# Antibody Fv variants against a TPR-like protein

The target was a TPR-like protein from leotiomyceta.

Target sequence: GAEHTSTLDTVNNLGNLYSNQGKMAEAEEMYVRALRGKEKAWGAEHTSTLATVNNLGSLYKIQGKLAEAEVMYLRALRGYEKLSWASPTRIESLKESLLSVRQQL

Starting Fv, numbered sequentially along each chain: VH: QVQLQQSGPRLVRPSQTLSLTCAISGDSLTKTSFYWSWIRQSPSRGLEWLGRTYYDSKWQNEYAVSVKSRITVNPDTSRNQFTLQLNSVTPEDTALYYCARGLLVPPPNVLRYWGQGTLVTVSS VL: QSALTQPASVSGSPGQSITISCTGTSSDVGSGDSVTWYQQHPDKAPKVLLYYVDYRTSGVSSRFSGSKSGNTASLTISGLQAEDQADYHCSSSDSNSLPVFGGGTKLTVL

Modelled complex:
């Protein structure tokens, strides 16, 4: 189904493709579908779920939806910070993204 | 910027249907990232979430158990607005009614954009 | 009545610190980090102060802080000022991801 793990990764990747093509509404729809499916399949704080959260945050930022981007980046940051094995580089990148968005608000 | 503007009658008689409208400006109801919600407020109950509509393959609804049998929330994409209908009202439905927008995806239920509020009195 | 329990009223003098509690269950306040605090001045709609338990929205003074322990979230206002006189509402998400609210707390600055 649409929520099978390989299908959800494909939906996320289609979001990436649409985003690269400048098709923001289509990208948004794909990321939201992937995110909701991944939450059901693996939970809200699984790394694959958090990666899609991060992607959606970046999409909102490109669209100028800074408040929404802030929420997504904060969620991704808080999720990764709970993982003992999470990359310090990824956490720092999210902190930088969050700060950048907040300064523009 | 996104603004939510409410309209509707302020006096409704018992047993009738309360109908309110929330018009959106600065963004589109057709965006797939949002919950479109109705909340009411009374001195005895504080803030009370009533229900919401959102698009996920089709328009979906979620309603509070307390009003589920009487409530309908409808999107109107052509007018960029969404409505509340609450049937069979009683004086206990007297409240200040708000519409609000939040994100469809978690963290859930951060209602960042609110309408101005409509005080509805239910009385004979 | 309300799903979450808040004190009906709290008061303090200018310069003092006050804390407003918000108690729910393990399936809402106690589950995850979905606590939001709203400030509401008379005749105004609620405004988000904090979300994600302790994250202040842009423009909110650092005098406002949030925390959570078990099933109870807390909003602390330090250096109380007259403009802080308002109603304060907590909210969380239930096990079905639907919003639940506290009954509200009226803060009086003496």
């Amino acid at each position: 189904g649409a929520e099978h793990t390989s299908t959800l990764d494909t939906v996320n990747n289609l979001g990436n493709l649409y985003s690269n093509q400048g098709k923001m509404a289509e990208a948004e729809e794909m990321y939201v579908r992937a995110l909701r499916g991944k939450e059901k399949a693996w939970g809200a704080e699984h790394t694959s779920t958090l990666a899609t959260v991060n992607n959606l945050g970046s999409l909102y930022k490109i669209q100028g939806k800074l408040a929404e981007a802030e929420v997504m980046y904060l969620r991704a940051l808080r999720g990764y910070e709970k993982l003992s094995w999470a990359s310090p580089t990824r956490i720092e990148s999210l902190k930088e993204s969050l700060l950048s968005v907040r300064q523009q608000l | 910027q996104v603004q939510l503007q409410q309209s509707g009658p302020r006096l409704v008689r018992p047993s009738q249907t309360l109908s309110l409208t929330c018009a959106i400006s600065g963004d589109s109801l057709t965006k797939t990232s949002f919950y479109w919600s109705w909340i009411r407020q009374s001195p005895s109950r504080g803030l009370e979430w009533l229900g919401r509509t959102y698009y996920d393959s089709k328009w979906q609804n979620e309603y509070a158990v307390s009003v589920k049998s009487r409530i309908t929330v409808n999107p109107d994409t052509s007018r960029n607005q969404f409505t509340l209908q609450l049937n069979s009202v009683t004086p206990e439905d007297t409240a200040l009614y708000y519409c609000a927008r939040g994100l469809l995806v978690p963290p859930p239920n951060v209602l960042r954009y609110w309408g101005q509020g409509t005080l509805v009195t239910v009385s004979s | 009545q309300s799903a979450l329990t808040q004190p009906a009223s709290v008061s303090g003098s200018p310069g003092q610190s006050i804390t407003i509690s918000c108690t729910g269950t393990s399936s809402d306040v106690g589950s995850g980090d979905s606590v939001t605090w709203y400030q509401q001045h008379p005749d105004k709609a609620p405004k988000v102060l904090l979300y994600y338990v302790d994250y202040r929205t842009s423009g909110v003074s650092s005098r406002f802080s949030g925390s959570k322990s078990g099933n109870t979230a807390s909003l602390t206002i330090s250096g109380l000022q007259a403009e802080d006189q308002a109603d304060y509402h907590c909210s969380s998400s239930d096990s079905n991801s639907l919003p639940v609210f506290g009954g509200g707390t009226k803060l009086t600055v003496l």

All structures here were computer models, and the effects on binding were predicted from them rather than measured.

## 1. Light Arg56 to Phe

Light Arg56, in CDR-L2, hydrogen-bonded through its backbone to target Arg102. Compared with the starting sequence, the predicted outcome of mutating it to Phe was a wash, and the mutation was not kept.

Phe made the same backbone bond, which probably explained why the side chain could be exchanged. A few other contacts dropped out at no evident cost, including a backbone bond from light Thr57 to target Arg102.

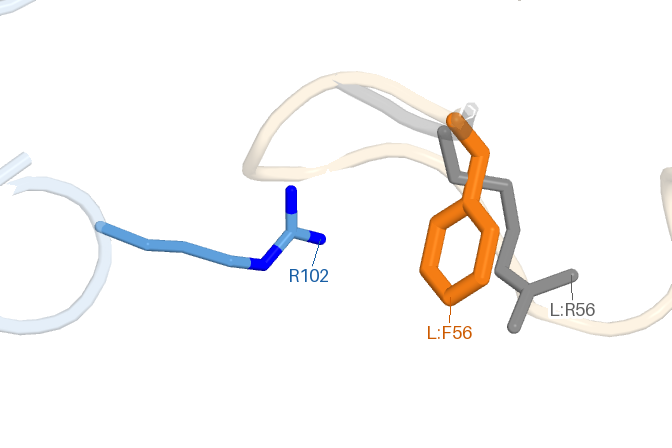
Light Arg56 to Phe beside target Arg102, with the old side chain in gray, the new one in orange and target residues in blue. Only one of the repeated predictions is pictured each time, with dashes for its possible hydrogen bonds; the description keeps to bonds found in a majority of the models.

## 2. Light Tyr52 to Arg

Light Tyr52, in CDR-L2, lay against target Leu74 and Arg75, and its backbone hydrogen-bonded to target Arg78. With Arg in its place, the predicted association with the target deteriorated sharply, so the parent sequence stood.

The variant could not be placed reliably on the target, leaving its contacts unknown. The mutation plausibly removed a useful aromatic surface while bringing a positive charge close to two target arginines.

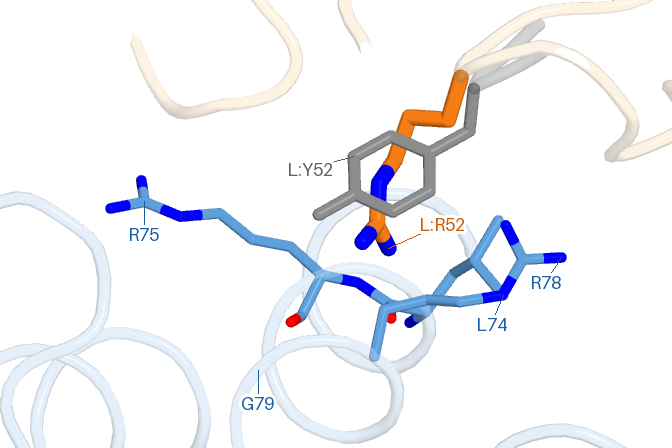
Light Tyr52 to Arg, laid onto the earlier design's pose, with target Leu74, Arg75, Arg78 and Gly79.

## 3. Heavy Pro106 to Ile

Heavy Pro106, in CDR-H3, rested on target Glu39 and made a backbone hydrogen bond to target Arg75. Relative to the parent sequence, Ile was predicted to be beneficial for binding, and it was carried forward.

Ile only grazed those two residues, while heavy Val105 lost contact with target Val32 and heavy Pro107 with target Val71. The contacts did not explain the gain. One possibility was that removing proline's backbone constraint let the loop settle more comfortably.

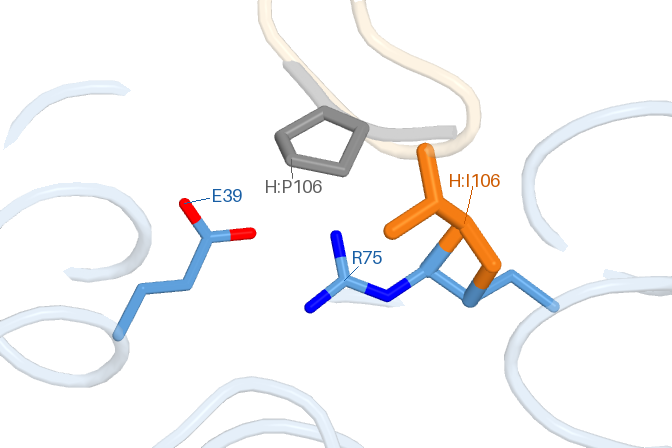
Heavy Pro106 to Ile, with target Glu39 and Arg75.

## 4. Light Ser97 to Asn

Light Ser97, in CDR-L3, had no consistent contact with the target. Its mutation to Asn appeared inconsequential for predicted binding and was not adopted.

Asn did not engage the target either, so the exchange of small polar residues probably had little to act on. Elsewhere, heavy Val105 regained its contact with target Val32.

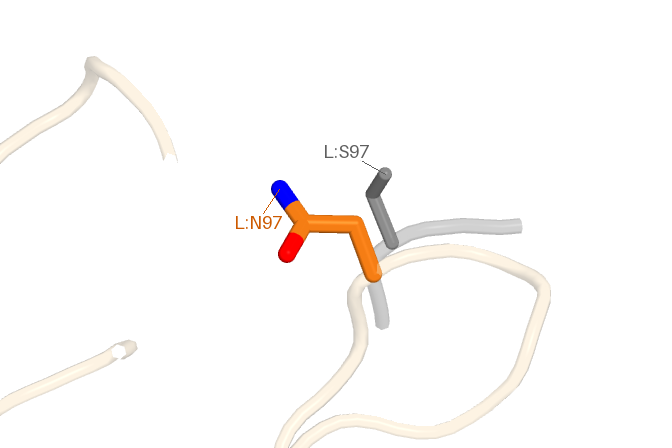
Light Ser97 to Asn, with no target residue near enough to draw.

## 5. Light Tyr51 to Trp

Light Tyr51, a framework residue, hydrogen-bonded to target Glu70 and sat against target Val71 and Leu74. Against the parent sequence, the computed outcome for Trp was a large loss, and Tyr was retained.

No dependable model of the complex emerged. Trp is bulkier than Tyr and lacks its hydroxyl, so it may have crowded the target helix and forfeited the bond to Glu70. An aromatic ring alone was apparently not enough.

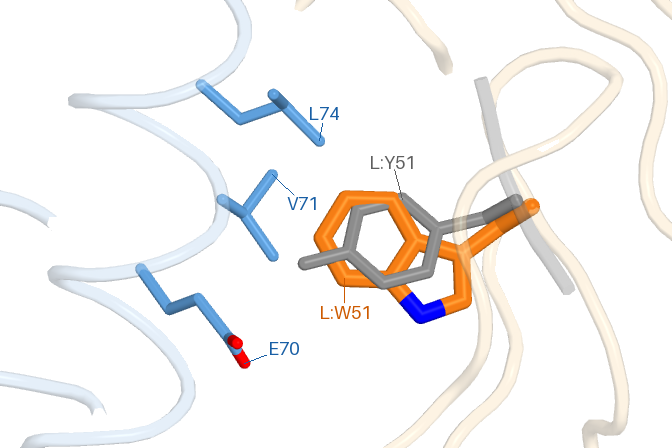
Light Tyr51 to Trp, with target Glu70, Val71 and Leu74.

## 6. Heavy Lys31 to Ser

Heavy Lys31, in CDR-H1, held its positive charge close to that of target Lys65. With the mutation to Ser, the modelled association seemed to improve, and this variant became the parent sequence.

Ser hydrogen-bonded to target Glu28. The likely benefit was relief of the repulsion between the two lysines, with the new bond possibly adding to it.

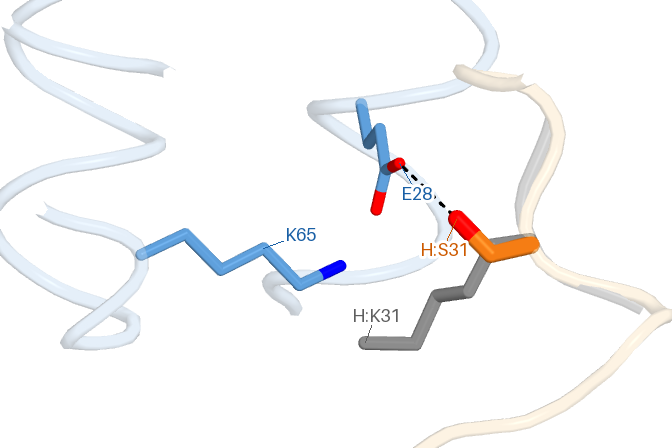
Heavy Lys31 to Ser, with target Glu28 and Lys65.

## 7. Light Ser97 to Asn

Light Ser97, still without a stable target contact, was mutated to Asn in the parent sequence that now carried heavy Ser31. The mutation was predicted to be neutral for binding and was left out.

Asn again formed no lasting contact. The same result in two backgrounds suggested that this CDR-L3 position lay outside the working interface.

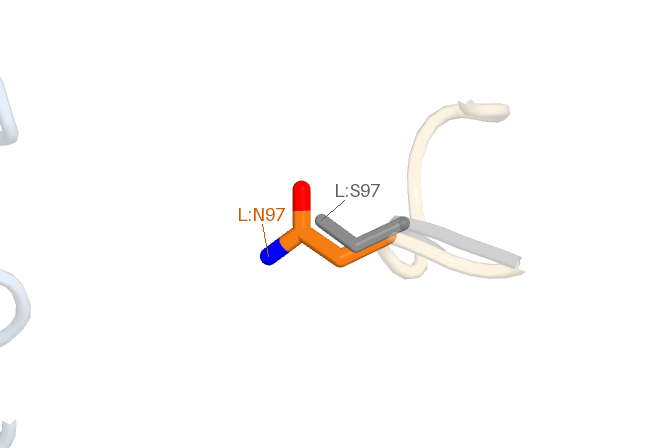
Light Ser97 to Asn, with the target too distant to be drawn.

## 8. Heavy Val110 to Leu

Heavy Val110, in CDR-H3, made no persistent contact with the target. Its mutation to Leu appeared beneficial to predicted binding and was kept.

Leu, longer by one carbon, reached target Val71, probably extending the hydrophobic cover over that residue. Other contacts shifted too. Heavy Ser31 gained a hydrogen bond to target Lys65, and heavy Leu104 gained packing against target Val32 and a backbone bond to target Arg36. Heavy Asp56 lost its salt bridge to that arginine, and heavy Leu103 came away from target Tyr60 and Glu68.

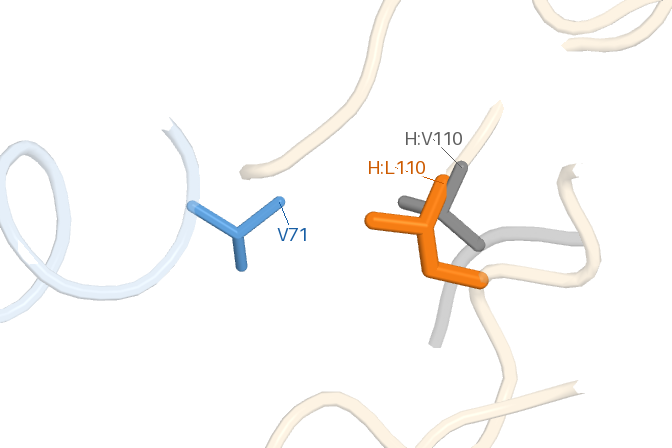
Heavy Val110 to Leu, with target Val71.

## 9. Heavy Arg112 to Trp

In the parent sequence, heavy Arg112 of CDR-H3 leaned on target Ala67. The predicted outcome for Trp was neither a gain nor a loss, so Arg stayed.

Trp kept that contact and also reached target Val71. Several binder residues already surrounded this valine, so further cover may have had little to offer.

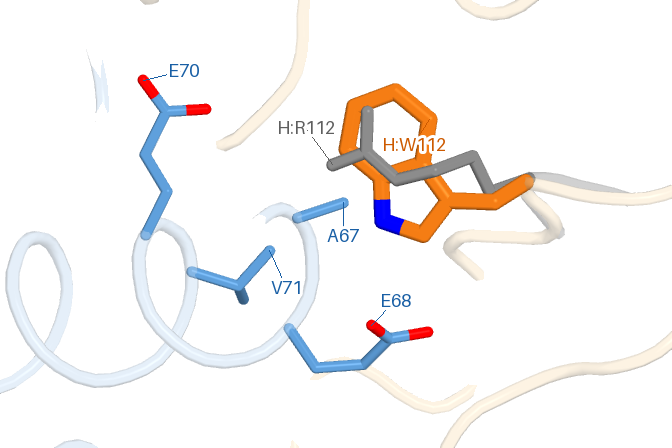
Heavy Arg112 to Trp, with target Ala67, Glu68, Glu70 and Val71.

## 10. Light Arg56 to Leu

Light Arg56 still met target Arg102 through a backbone hydrogen bond. With Leu there, the modelled association seemed to hold, and the parent sequence was unchanged.

The backbone bond survived, and heavy Asp56 recovered its salt bridge to target Arg36. Since Arg, Phe and Leu all fared alike, this position probably contributed through its main chain.

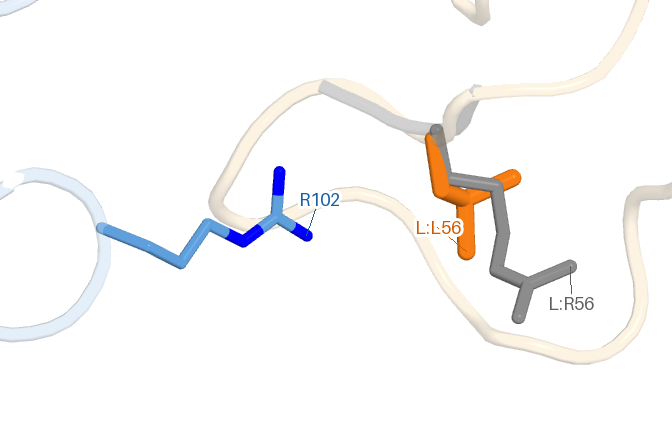
Light Arg56 to Leu, with target Arg102.

## 11. Light Tyr55 to Met

Light Tyr55, in CDR-L2, hydrogen-bonded to target Glu70 and Arg102 and nestled among those residues and target Leu74 and Leu98. Relative to the parent sequence, Met was predicted to be strongly detrimental to binding, and it was discarded.

Met touched target Leu74 and Arg78 but made neither hydrogen bond. Light Tyr52 lost its packing against target Leu74, heavy Leu104 left target Val32, and heavy Ile106 lost a backbone bond to target Glu39. A contact gained between light Ser58 and target Leu105 did not compensate. The site seemed to need both the broad ring and the polar tip of Tyr.

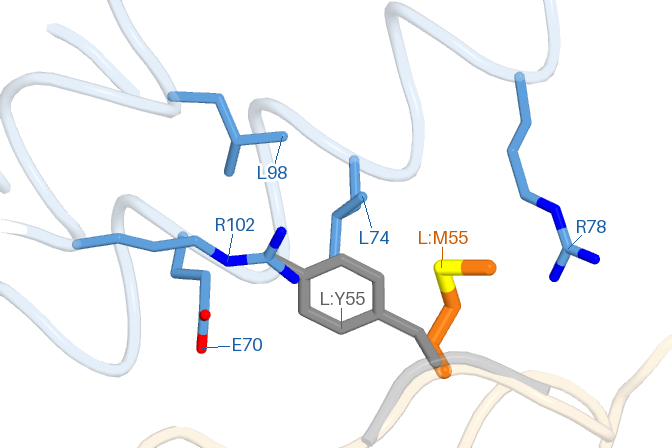
Light Tyr55 to Met, with target Glu70, Leu74, Arg78, Leu98 and Arg102.

## 12. Heavy Asp27 to Tyr

Heavy Asp27, in CDR-H1, only brushed target Lys65. Its mutation to Tyr appeared to matter little for computed binding and was not carried forward.

Tyr lay against the lysine and hydrogen-bonded to it, but heavy Ser31 lost its own bond to the same residue. One interaction may simply have replaced another.

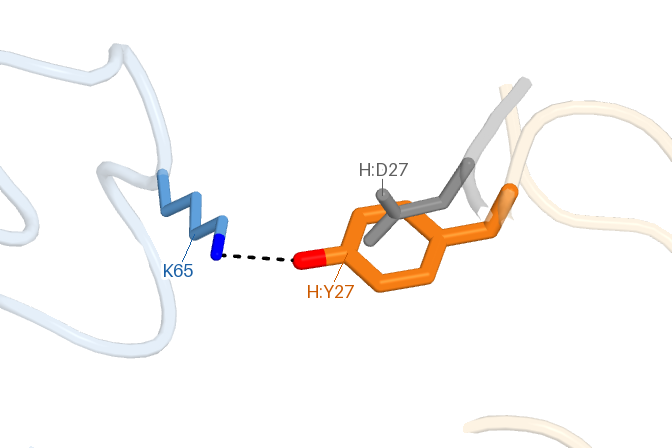
Heavy Asp27 to Tyr, with target Lys65.

## 13. Heavy Thr32 to Tyr

Heavy Thr32, in CDR-H1, rested against target Glu29. With the parent sequence as the comparison, the predicted outcome for Tyr was a wash, and Thr remained.

The larger ring made only glancing contact with target Glu29 and Val32. At target Glu28, heavy Ser33 gained packing while heavy Ser31 lost its hydrogen bond. The added bulk apparently found no pocket to fill.

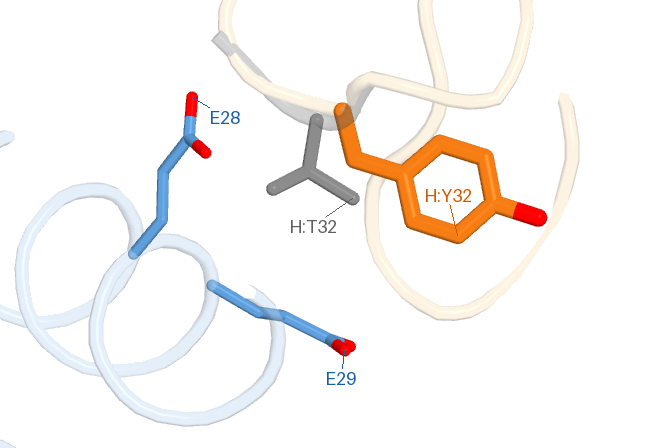
Heavy Thr32 to Tyr, with target Glu28 and Glu29.

## 14. Heavy Ser31 to Thr

Heavy Ser31 hydrogen-bonded to target Glu28 and Lys65. With Thr, the predicted association seemed to stay level, and the parent sequence kept Ser.

Thr merely skimmed both residues. Because the bonds could go at so little cost, the earlier gain at this position probably came mostly from removing Lys.

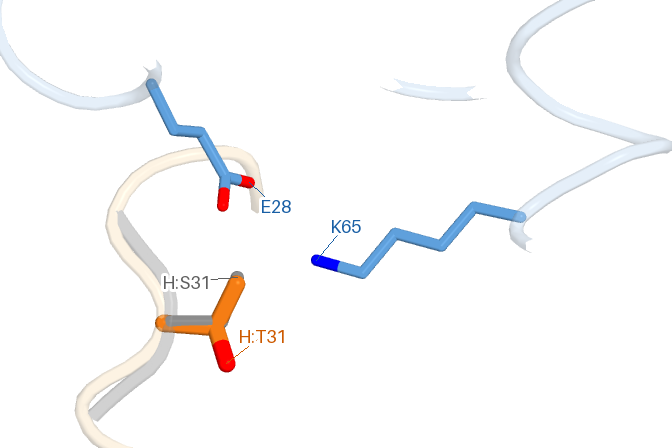
Heavy Ser31 to Thr, with target Glu28 and Lys65.

## 15. Heavy Asp27 to Lys

Heavy Asp27, in faint contact with target Lys65, was mutated to Lys, reversing its charge. The models indicated that this was likely neutral for binding, and it was not retained.

The new Lys made no stable target contact, so it perhaps kept clear of the like charge. Elsewhere some packing was gained, including heavy Leu103 against target Glu68, while hydrogen bonds from heavy Ser31 to target Lys65 and from light Tyr55 to target Arg102 were lost.

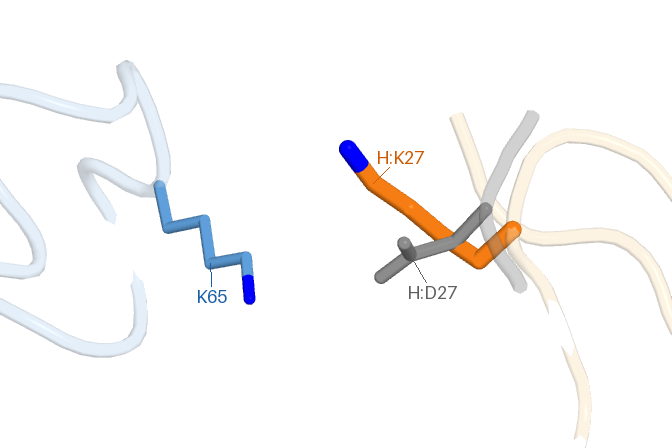
Heavy Asp27 to Lys, with target Lys65.

## 16. Heavy Ile106 to Asp

In this parent sequence, heavy Ile106 lay against target Glu39 and Arg75 and made backbone hydrogen bonds to both. Its mutation to Asp appeared inconsequential for predicted binding, so Ile was kept.

Asp preserved both backbone bonds and packed against target Ala44 instead, while heavy Ser31 lost its bond to target Lys65. Similar results from such different side chains suggested that the backbone mattered most. Both Ile and Asp have an amide hydrogen to donate, which Pro lacks.

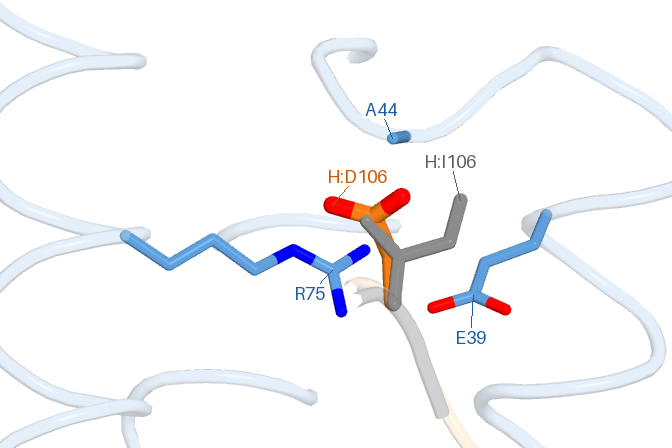
Heavy Ile106 to Asp, with target Glu39, Ala44 and Arg75.

## The best design

The best design was variant 8, which combined heavy Lys31 to Ser, heavy Pro106 to Ile and heavy Val110 to Leu. It was predicted to bind far better than the starting Fv, and its interface was modelled with confidence.

Final sequence: VH: QVQLQQSGPRLVRPSQTLSLTCAISGDSLTSTSFYWSWIRQSPSRGLEWLGRTYYDSKWQNEYAVSVKSRITVNPDTSRNQFTLQLNSVTPEDTALYYCARGLLVIPPNLLRYWGQGTLVTVSS VL: QSALTQPASVSGSPGQSITISCTGTSSDVGSGDSVTWYQQHPDKAPKVLLYYVDYRTSGVSSRFSGSKSGNTASLTISGLQAEDQADYHCSSSDSNSLPVFGGGTKLTVL

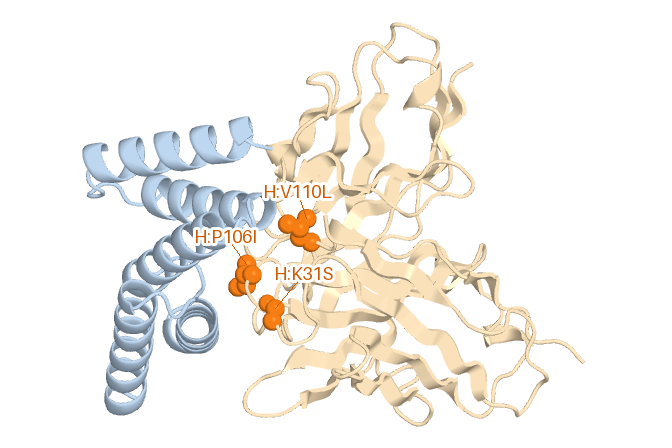
The whole final complex, with the target in pale blue, the binder in pale orange and the side chains that differ from the start as orange spheres.

## What the predictions favored

The interface centered on the target helix bearing Glu70, Val71, Leu74, Arg75 and Arg78. Against it, the predictions favored Tyr at light positions 51, 52 and 55, where the rings covered target Leu74 and light Tyr51 and Tyr55 also hydrogen-bonded to target Glu70. Only one replacement was tried at each, but each caused a large predicted loss. Salt bridges from heavy Arg101 to target Glu68, light Asp54 to target Arg78 and light Asp33 to target Lys82 flanked this patch, though no mutation tested them.

On the heavy chain, the models favored a hydrophobic side chain at 110 long enough to reach target Val71, a small uncharged polar one at 31, and a residue at 106 whose backbone could bond to target Glu39 and Arg75. Heavy 27, 32 and 112 and light 56 and 97 tolerated the mutations tried without improving, even where contacts were added.

The predictions argued against Lys at heavy 31 beside target Lys65, Pro at heavy 106, Arg at light 52 beside the target's arginines, extra bulk at light 51, and loss of the ring and hydroxyl at light 55.